# Nanobody loops against the YDG domain of UHRF2

An isoleucine stood out in the site considered here: a branched, greasy side chain set between a glutamate and a serine on a strand. It belonged to the target, the YDG domain of the human E3 ubiquitin-protein ligase UHRF2. The binder was a nanobody of 123 residues.

Target sequence: GPIPGIPVGSTWRFRVQVSEAGVHRPHVGGIHGRSNDGAYSLVLAGGFADEVDRGDEFTYTGSGGKNLAGNKRIGAPSADQTLTNMNRALALNCDAPLDDKIGAESRNWRAGKPVRVIRSFKGRKISKYAPEEGNRYDGIYKVVKYWPEISSSHGFLVWRYLLRR

Starting nanobody: EVQLVESGGGLVKPGGSLRLSCAASGFTFSEYRQAWFRQAPGKEREFVSAILGDGRIYYADSVKGRFTISRDNAKNSLYLQMNSLRAEDTAVYYCARLSTRPNGPGGGSAGYWGQGTLVTVSS

Folding the sequences together gives this model.
């Protein structure tokens, strides 16, 4: 849920400051939550070129599937993402029984668990809603649906989420 | 033991067609995702098409509308029908099984690959 004393539109230059404010605890990770409870916050940083951001709705792509030990420069996916860990946490916010095979669409998206959303300036390359600099708290969104799909760019499975406010 | 054997490659003129086959053994064919990848000289291996265990089908943008993936679970065979071939389709084509199960725990990594079959599209 929202953090008392932190209004929508609050901005911080560095991720560590967002963490210290309690809005998004991880300094690096995109999703913060617990895999058996749900997600509390996420950072929209433009990590996938095929994500769409319409302001009140955006698509988000899960983590994993990259060979971090092999080639730090390229970061090309070499494995499927799984609906585990933080990917599972975000899926649990959707108002539907968890389905790690085909995903799910919420029965009533407004009844979903709230997610604090932070837009990072790094998202400017794909989103006109990203701030020009720093990190901005953009309020509470909810997971409308999530699904697995094969990326047409690299052929491995990713988990996609539609978020709405 | 998992085995994947591609066949059907060859030389074809631009605009022509080829049908690739992949004979699979050593696993329950219908439960896994099957895929075609290709690798042109000097380039990284790239995705072409996949069919998931539940039957969903995906294509790379560069081949959509020209290539058709299919399978025959009774024959443990995967197919790629390639139409309207272009010079840029020249590559070694690989059949792959990319995950132990679609979308499940322990999700897919690069798994088992065949030896490849060469497709050359040239005048």
């Amino acid at each position: 849920g929202p953090i008392p004393g932190i209004p929508v539109g609050s901005t911080w230059r560095f991720r560590v400051q967002v963490s210290e404010a309690g809005v998004h605890r991880p300094h690096v990770g995109g999703i913060h939550g617990r895999s058996n409870d749900g997600a509390y916050s996420l950072v929209l940083a433009g990590g996938f070129a095929d994500e769409v951001d319409r302001g009140d709705e955006f698509t988000y792509t899960g983590s994993g599937g990259k060979n971090l030990a092999g080639n730090k420069r390229i970061g090309a996916p070499s494995a499927d993402q799984t609906l585990t860990n933080m990917n599972r946490a975000l899926a649990l916010n959707c108002d539907a029984p968890l389905d790690d095979k085909i995903g799910a669409e919420s029965r009533n998206w407004r009844a979903g668990k709230p997610v604090r959303v932070i837009r990072s300036f790094k998202g400017r390359k794909i989103s006109k809603y990203a701030p020009e600099e720093g990190n901005r708290y953009d309020g509470i969104y909810k997971v409308v649906k999530y699904w697995p799909e094969i990326s047409s760019s690299h052929g491995f499975l990713v988990w996609r989420y539609l978020l709405r406010r | 033991e998992v085995q994947l054997v591609e066949s059907g490659g060859g030389l074809v003129k631009p605009g022509g067609s080829l049908r690739l086959s992949c004979a699979a053994s050593g696993f329950t064919f219908s439960e896994y995702r099957q895929a075609w990848f290709r690798q042109a000289p000097g380039k990284e291996r790239e995705f072409v098409s996949a069919i998931l265990g539940d039957g969903r089908i995906y294509y790379a943008d560069s081949v959509k509308g020209r290539f058709t993936i299919s399978r025959d679970n009774a024959k443990n065979s995967l197919y790629l029908q390639m139409n309207s071939l272009r010079a840029e389709d020249t590559a070694v084509y690989y059949c792959a099984r990319l995950s132990t199960r679609p979308n499940g725990p322990g999700g897919g990594s690069a798994g088992y690959w065949g030896q490849g079959t060469l497709v050359t599209v040239s005048s």

All structures and outcomes below were computed from models of the interface, and none was measured. Each candidate was built on, and compared with, the best design so far, called the baseline. Residues were numbered sequentially along each chain, without an antibody numbering scheme, and all substitutions were in the binder.

## The three binding loops

Candidate 1 combined Q34->M in CDR1 with Y58->F in CDR2, and it was predicted to bind more weakly than the starting design. Both substitutions removed a polar group. Neither this candidate nor the start could be placed reliably on the target, so no contact could explain the difference.

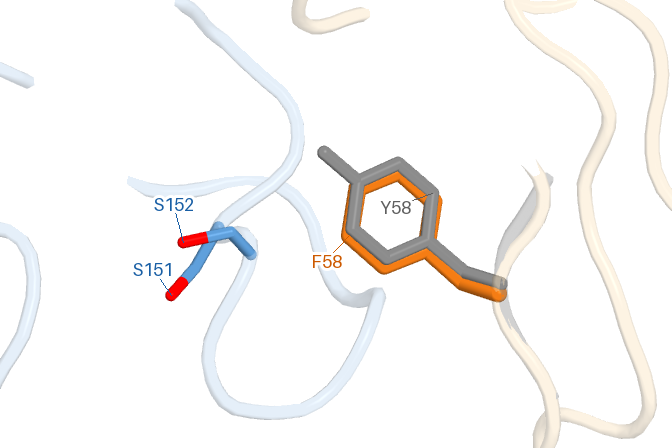
Y58->F near target S151 and S152, with the old binder laid onto the new pose, the old side chain in gray, the new one in orange and target residues in blue. Here and below, any dashes link polar atoms that lie close in one sampled model; the discussion ignores those that don't recur across predictions.

Candidate 2 changed all three loops, with R33->L in CDR1, L52->V in CDR2 and A110->E in CDR3, and predicted affinity decreased. The binder lost a positive charge, gained a negative one and had a hydrophobic side chain shortened. Its position remained uncertain, and so did the cause.

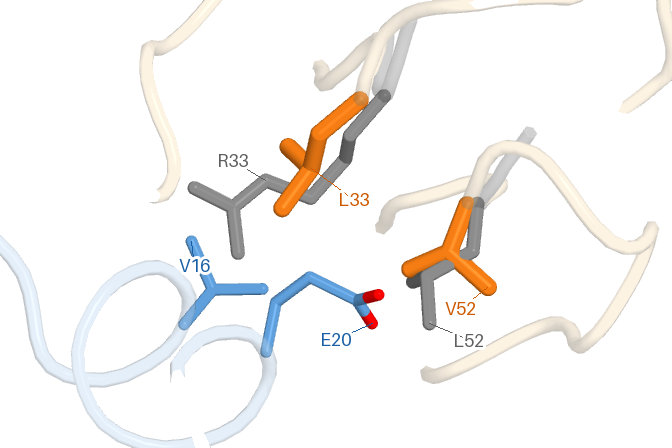
R33->L and L52->V with target V16 and E20, the old binder overlaid on the new pose.

In candidate 3, CDR3 received S99->H, N103->L and G108->Y. The predicted effect was negative. The loop gained two rings and gave up a flexible glycine, but the model did not establish what these residues faced.

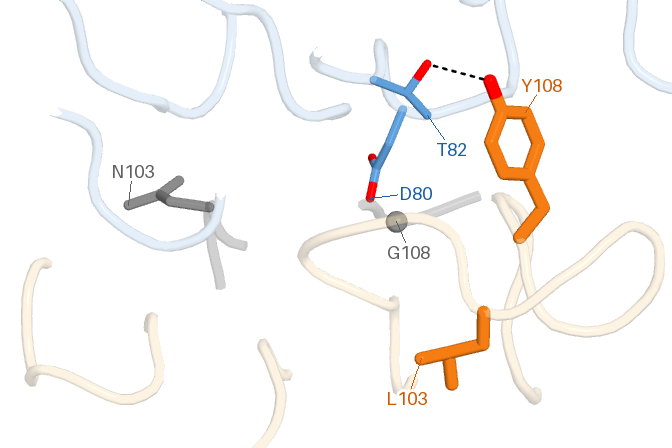
N103->L and G108->Y with target D80 and T82, the old binder overlaid on the new pose.

Candidate 4 revisited two of those positions with N103->S and G108->L, and predicted binding was reduced. A smaller polar residue came with a larger hydrophobic one, and there was no dependable pose from which to judge either.

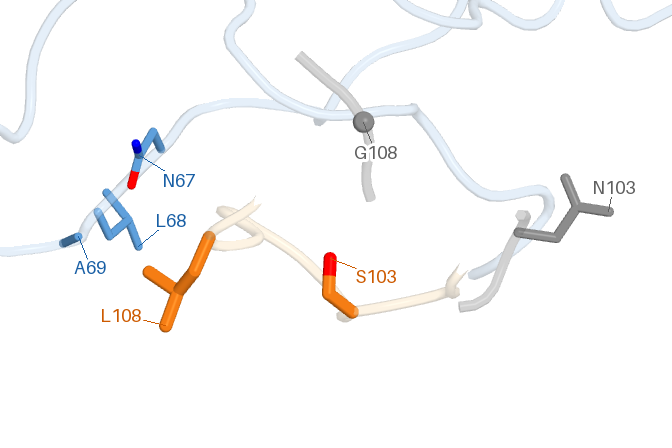
An overlay showing N103->S and G108->L with target N67, L68 and A69.

Candidate 5 carried G55->D in CDR2, together with N103->P and G104->Y in CDR3. Predicted binding was essentially unchanged, and the start remained the baseline. Replacing two glycines and adding a proline would be expected to restrict the backbone, yet the nanobody still found no clear place on the target.

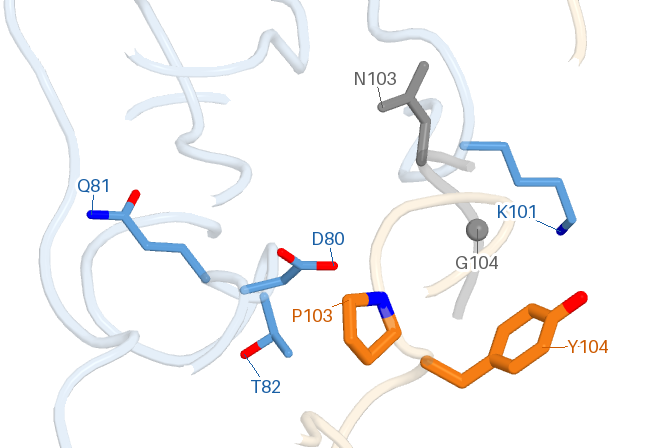
An overlay showing N103->P and G104->Y with target D80, Q81, T82 and K101.

With R56->I in CDR2 and L98->K and N103->D in CDR3, candidate 6 was predicted to bind more weakly. Every substitution altered a charge. Because the docking was unresolved, the loss could not be traced to any particular attraction or repulsion.

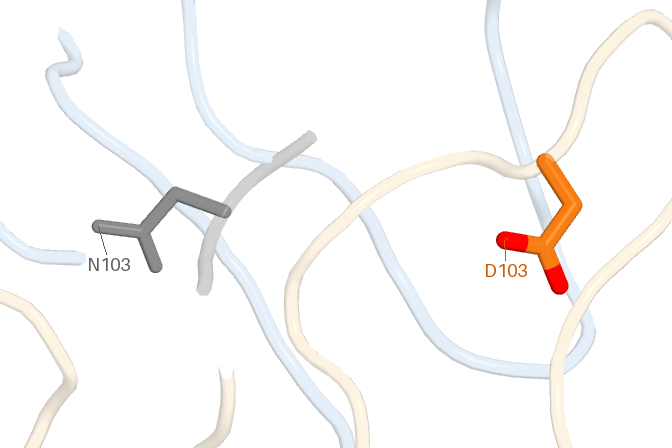
An overlay showing N103->D, with no target residue close enough to draw.

## CDR2 and the middle of CDR3

Candidate 7 carried Y58->F alone, and predicted affinity decreased. This isolated the removal of the tyrosine hydroxyl as unfavorable in the starting sequence, although the models were too uncertain to identify a partner for that group.

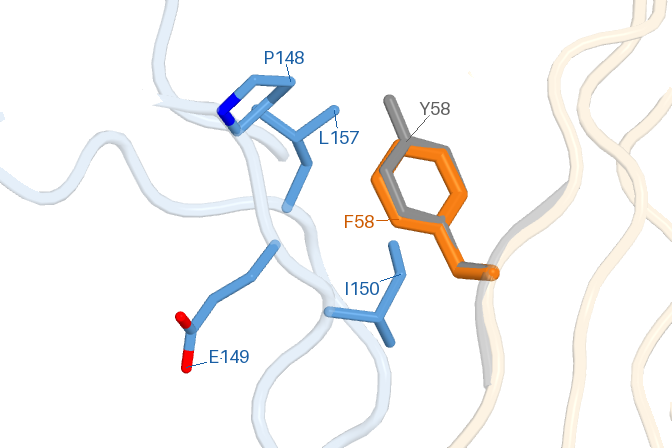
Y58->F with target P148, E149, I150 and L157, the old binder overlaid on the new pose.

Candidate 8 paired R56->I with P105->N in CDR3, and the predicted effect was negative. One substitution removed a positive charge, and the other released a proline's hold on the backbone. No trustworthy contacts were available to say which mattered.

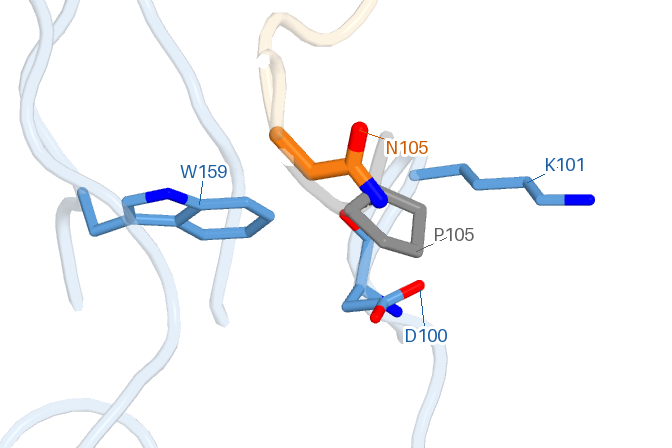
An overlay showing P105->N with target D100, K101 and W159.

Candidate 9 joined I57->T in CDR2 to N103->S and G108->L. Predicted binding was reduced. The CDR3 pair had thus fallen below the baseline both with and without the more polar residue at position 57, each time with no settled pose.

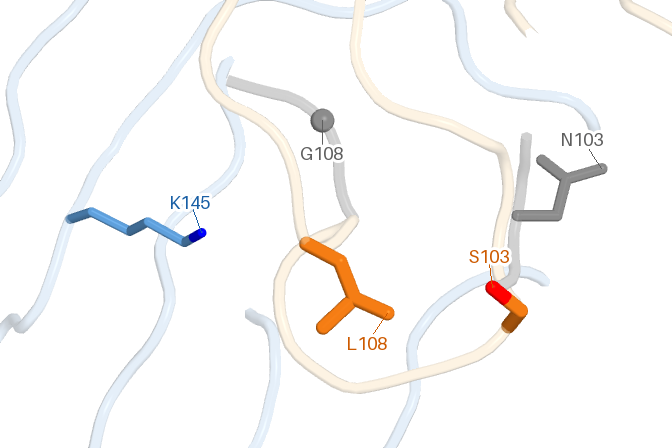
An overlay showing N103->S and G108->L with target K145.

In candidate 10, the adjacent substitutions G104->S and P105->H left predicted binding about the same. Exchanging a glycine and a proline for two polar residues did not resolve where the binder sat, and neither change was kept.

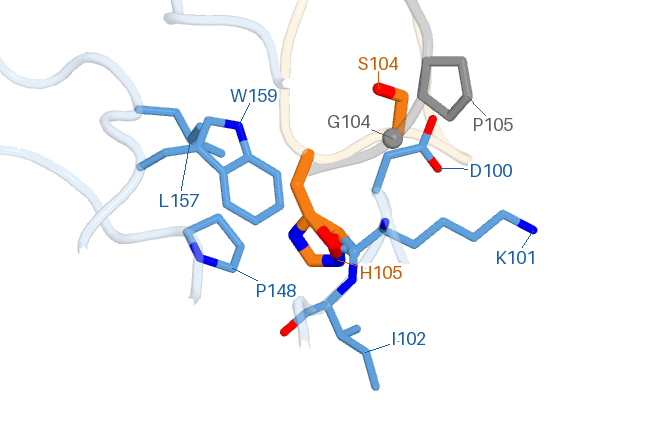
An overlay showing G104->S and P105->H with target D100, K101, I102, P148, L157 and W159.

Candidate 11 combined G53->W in CDR2 with G106->P and A110->Y in CDR3, and it was predicted to bind far more tightly. The complex now had a pose reliable enough to interpret. Binder P106 rested against target D100, K101, L157 and W159. Binder Y110 formed a hydrogen bond to the backbone of target G155 and lay against target F156, whereas binder W53 made no consistent contact.

Tyrosine plausibly suited its patch because it offered both a ring for the neighboring phenylalanine and a hydroxyl for hydrogen bonding, neither of which alanine could supply. Proline added nonpolar surface and may have stiffened the loop. The three substitutions arrived together, however, so none could take the credit alone. All three entered the new baseline.

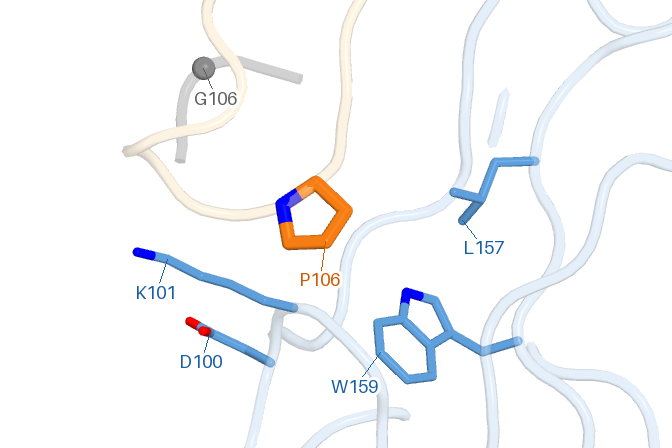
G106->P with target D100, K101, L157 and W159, the old binder overlaid on the new pose.

Candidate 12 introduced Y58->I, N103->D and G107->K, and predicted affinity decreased sharply. In the baseline, binder Y58 lay against target E149 and I150, the backbone of binder N103 hydrogen-bonded to target K101, and binder G107 grazed target D80, Q81 and T82. After the substitutions, the nanobody could no longer be placed with confidence. Losing the flat ring at position 58 was one possible cause, but the two new charges could also have contributed.

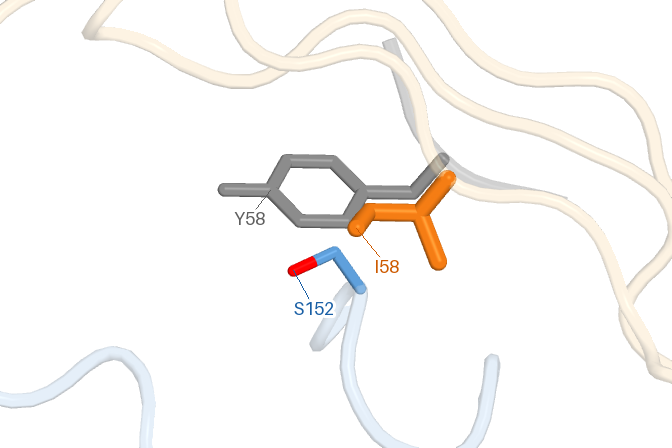
An overlay showing Y58->I with target S152.

Candidate 13 placed G107->L and S109->Y in CDR3, and the predicted effect was roughly neutral. Binder L107 lost the faint contacts of the glycine. Binder S109 had sat against target A79, whereas its replacement only brushed target S78 and F156. The larger side chains apparently added little useful contact, and the baseline stayed as it was.

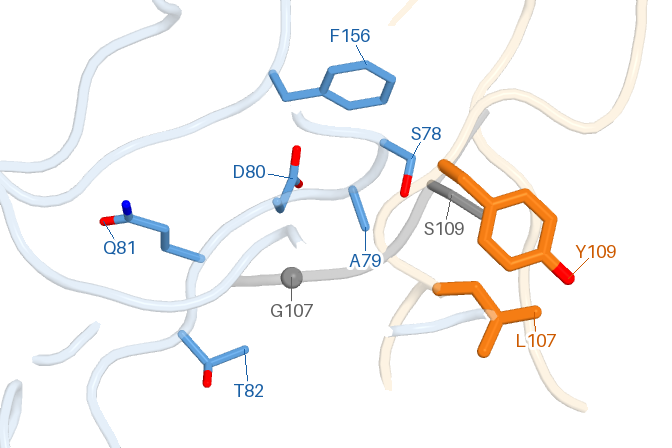
G107->L and S109->Y with target S78, A79, D80, Q81, T82 and F156.

For candidate 14, with Y58->K and G108->Y, predicted binding was greatly reduced. The baseline had held the ring of binder Y58 against target E149 and I150, and binder G108 had shared a hydrogen bond with target D80, backbone to backbone. The candidate had no well-defined pose. Lysine may have covered the isoleucine poorly, or tyrosine may have hindered the close backbone approach that glycine allowed. The paired changes left both readings open.

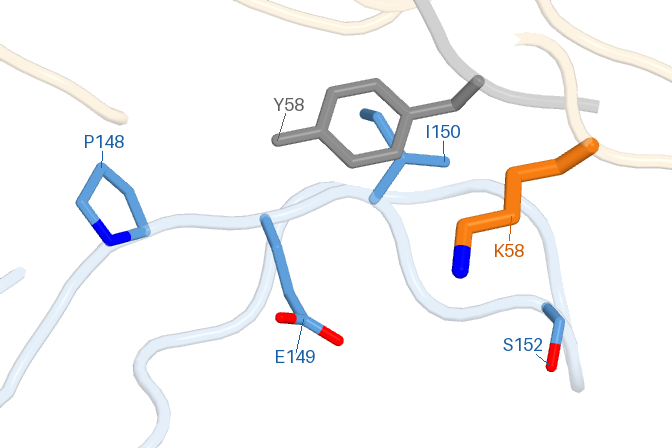
Y58->K with target P148, E149, I150 and S152.

## The ring in CDR2 and the neighboring loops

Candidate 15 combined Y58->F with R101->P in CDR3, and predicted affinity increased. Binder F58 met target E149 and I150 just as the tyrosine had, so those contacts did not require the hydroxyl. Neither arginine nor proline at binder position 101 touched the target consistently. Elsewhere, the backbone of binder P102 gained a hydrogen bond to target K101, and binder Y110 settled against target G155.

The new proline may have helped indirectly by shaping CDR3. Y58->F alone had been unfavorable in candidate 7, but that was a different background and could not separate the two effects here. Both substitutions were carried into the baseline.

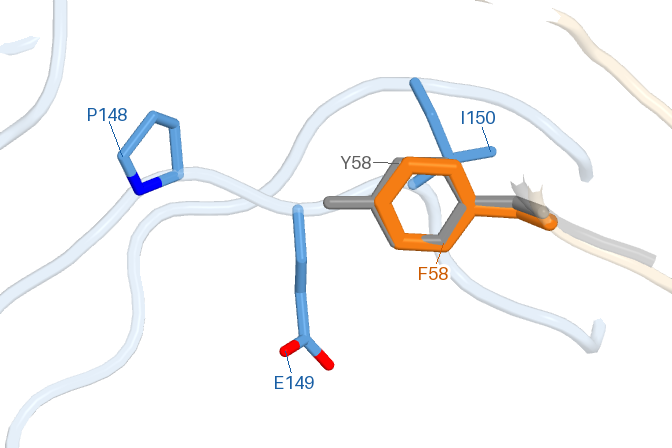
Y58->F with target P148, E149 and I150.

Candidate 16 carried only Q34->M, and predicted binding was about unchanged. Neither side chain had a lasting contact with the target, which fitted the neutral result. A hydrogen bond from binder R56 to the backbone of target P148 disappeared without evident cost. The baseline kept its glutamine.

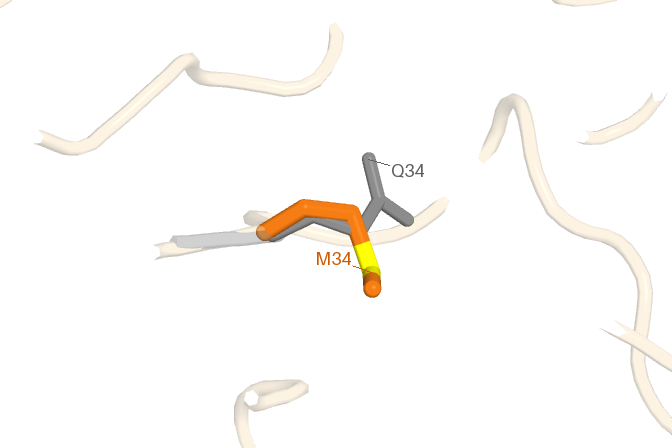
Q34->M, with no target residue close enough to draw.

Candidate 17 made the single substitution P102->Y in CDR3, and predicted binding was improved. Binder Y102 retained the backbone hydrogen bond to target K101 and also packed against that residue. A lysine has a long hydrocarbon stem beneath its charged tip, and a broad aromatic ring probably covered it better than the compact proline could. Here the gain could be assigned to one substitution, which joined the baseline.

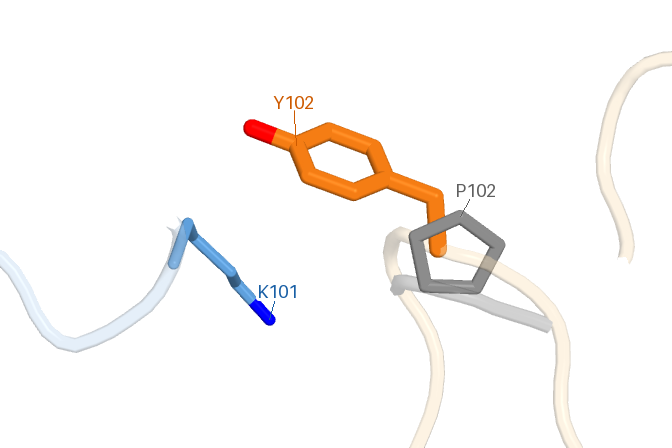
P102->Y with target K101.

Candidate 18, with G104->E and G107->Y, was predicted to bind far more weakly. Binder G104 had lightly touched target K101, but the glutamate found no steady partner despite its complementary charge. Binder Y107 pressed against target T82, where the glycine had skimmed target A79, D80 and T82. Meanwhile, binder Y102 lost both its hydrogen bond and its packing with target K101, and binder P106 lost contact with target T82.

New contacts formed between binder R33 and target L157, binder E44 and target R73, and binder A50 and target I150, but they evidently did not compensate. The pattern suggested that CDR3 had been displaced. Bulk at position 107 was not a sufficient explanation, since leucine had been tolerated there in candidate 13. Neither substitution was kept.

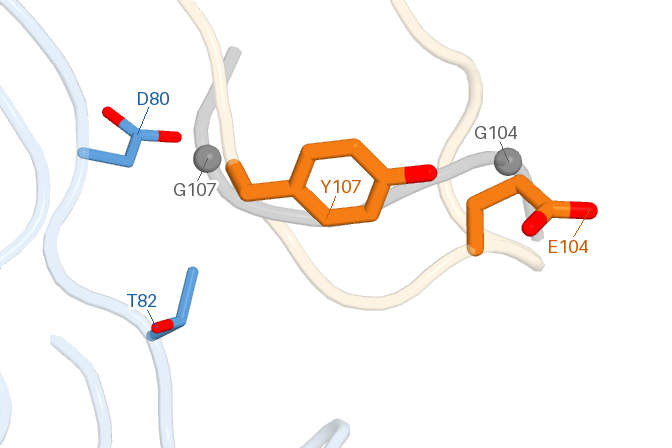
G104->E and G107->Y with target D80 and T82.

## The interface as a whole

The best design was candidate 17, which carried G53->W, Y58->F, R101->P, P102->Y, G106->P and A110->Y. It was predicted to bind far more tightly than the start, and its interface was modelled with moderate confidence.

Final nanobody: EVQLVESGGGLVKPGGSLRLSCAASGFTFSEYRQAWFRQAPGKEREFVSAILWDGRIFYADSVKGRFTISRDNAKNSLYLQMNSLRAEDTAVYYCARLSTPYNGPPGGSYGYWGQGTLVTVSS

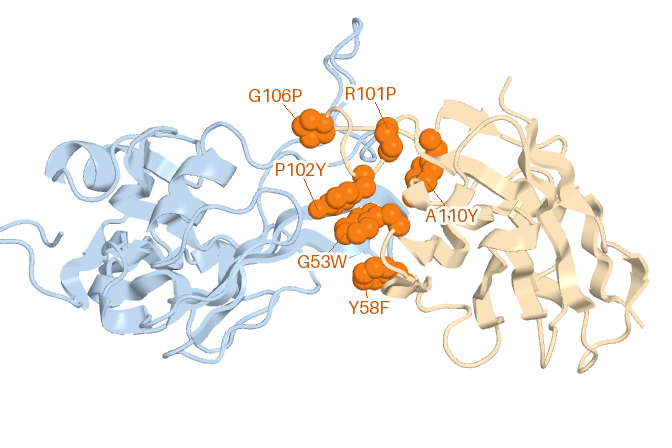
The whole final complex, with the target in pale blue, the binder in pale orange and the side chains that differ from the start as orange spheres.

The predictions favored a binder that surrounded target I150, the strand isoleucine, with largely nonpolar surface. Binder L52, F58, R33 and the framework residue F47 all lay against it, and F47 also reached target S152, H154 and G155. Polar contacts bordered this patch: binder R33 formed a salt bridge with target D80, and binder R56 hydrogen-bonded to the backbone of target P148.

In CDR3, the favored design had a tyrosine at position 102 against target K101 and another at 110 against target G155 and F156. Between them it used compact residues, with P106 on target T82, G108 bonded to the backbone of target D80, and S109 on target A79. Binder W53 and P101 belonged to favorable combinations without steadily touching the target.

The predictions argued against combinations that removed the aromatic ring at binder position 58, put a large residue at 108, or brought charge into positions 103, 104 and 107 of the docked loop, although none of these changes was tested alone. They favored aromatic side chains against the target's isoleucine, lysine and phenylalanine, with small residues where CDR3 ran close to the target's backbone.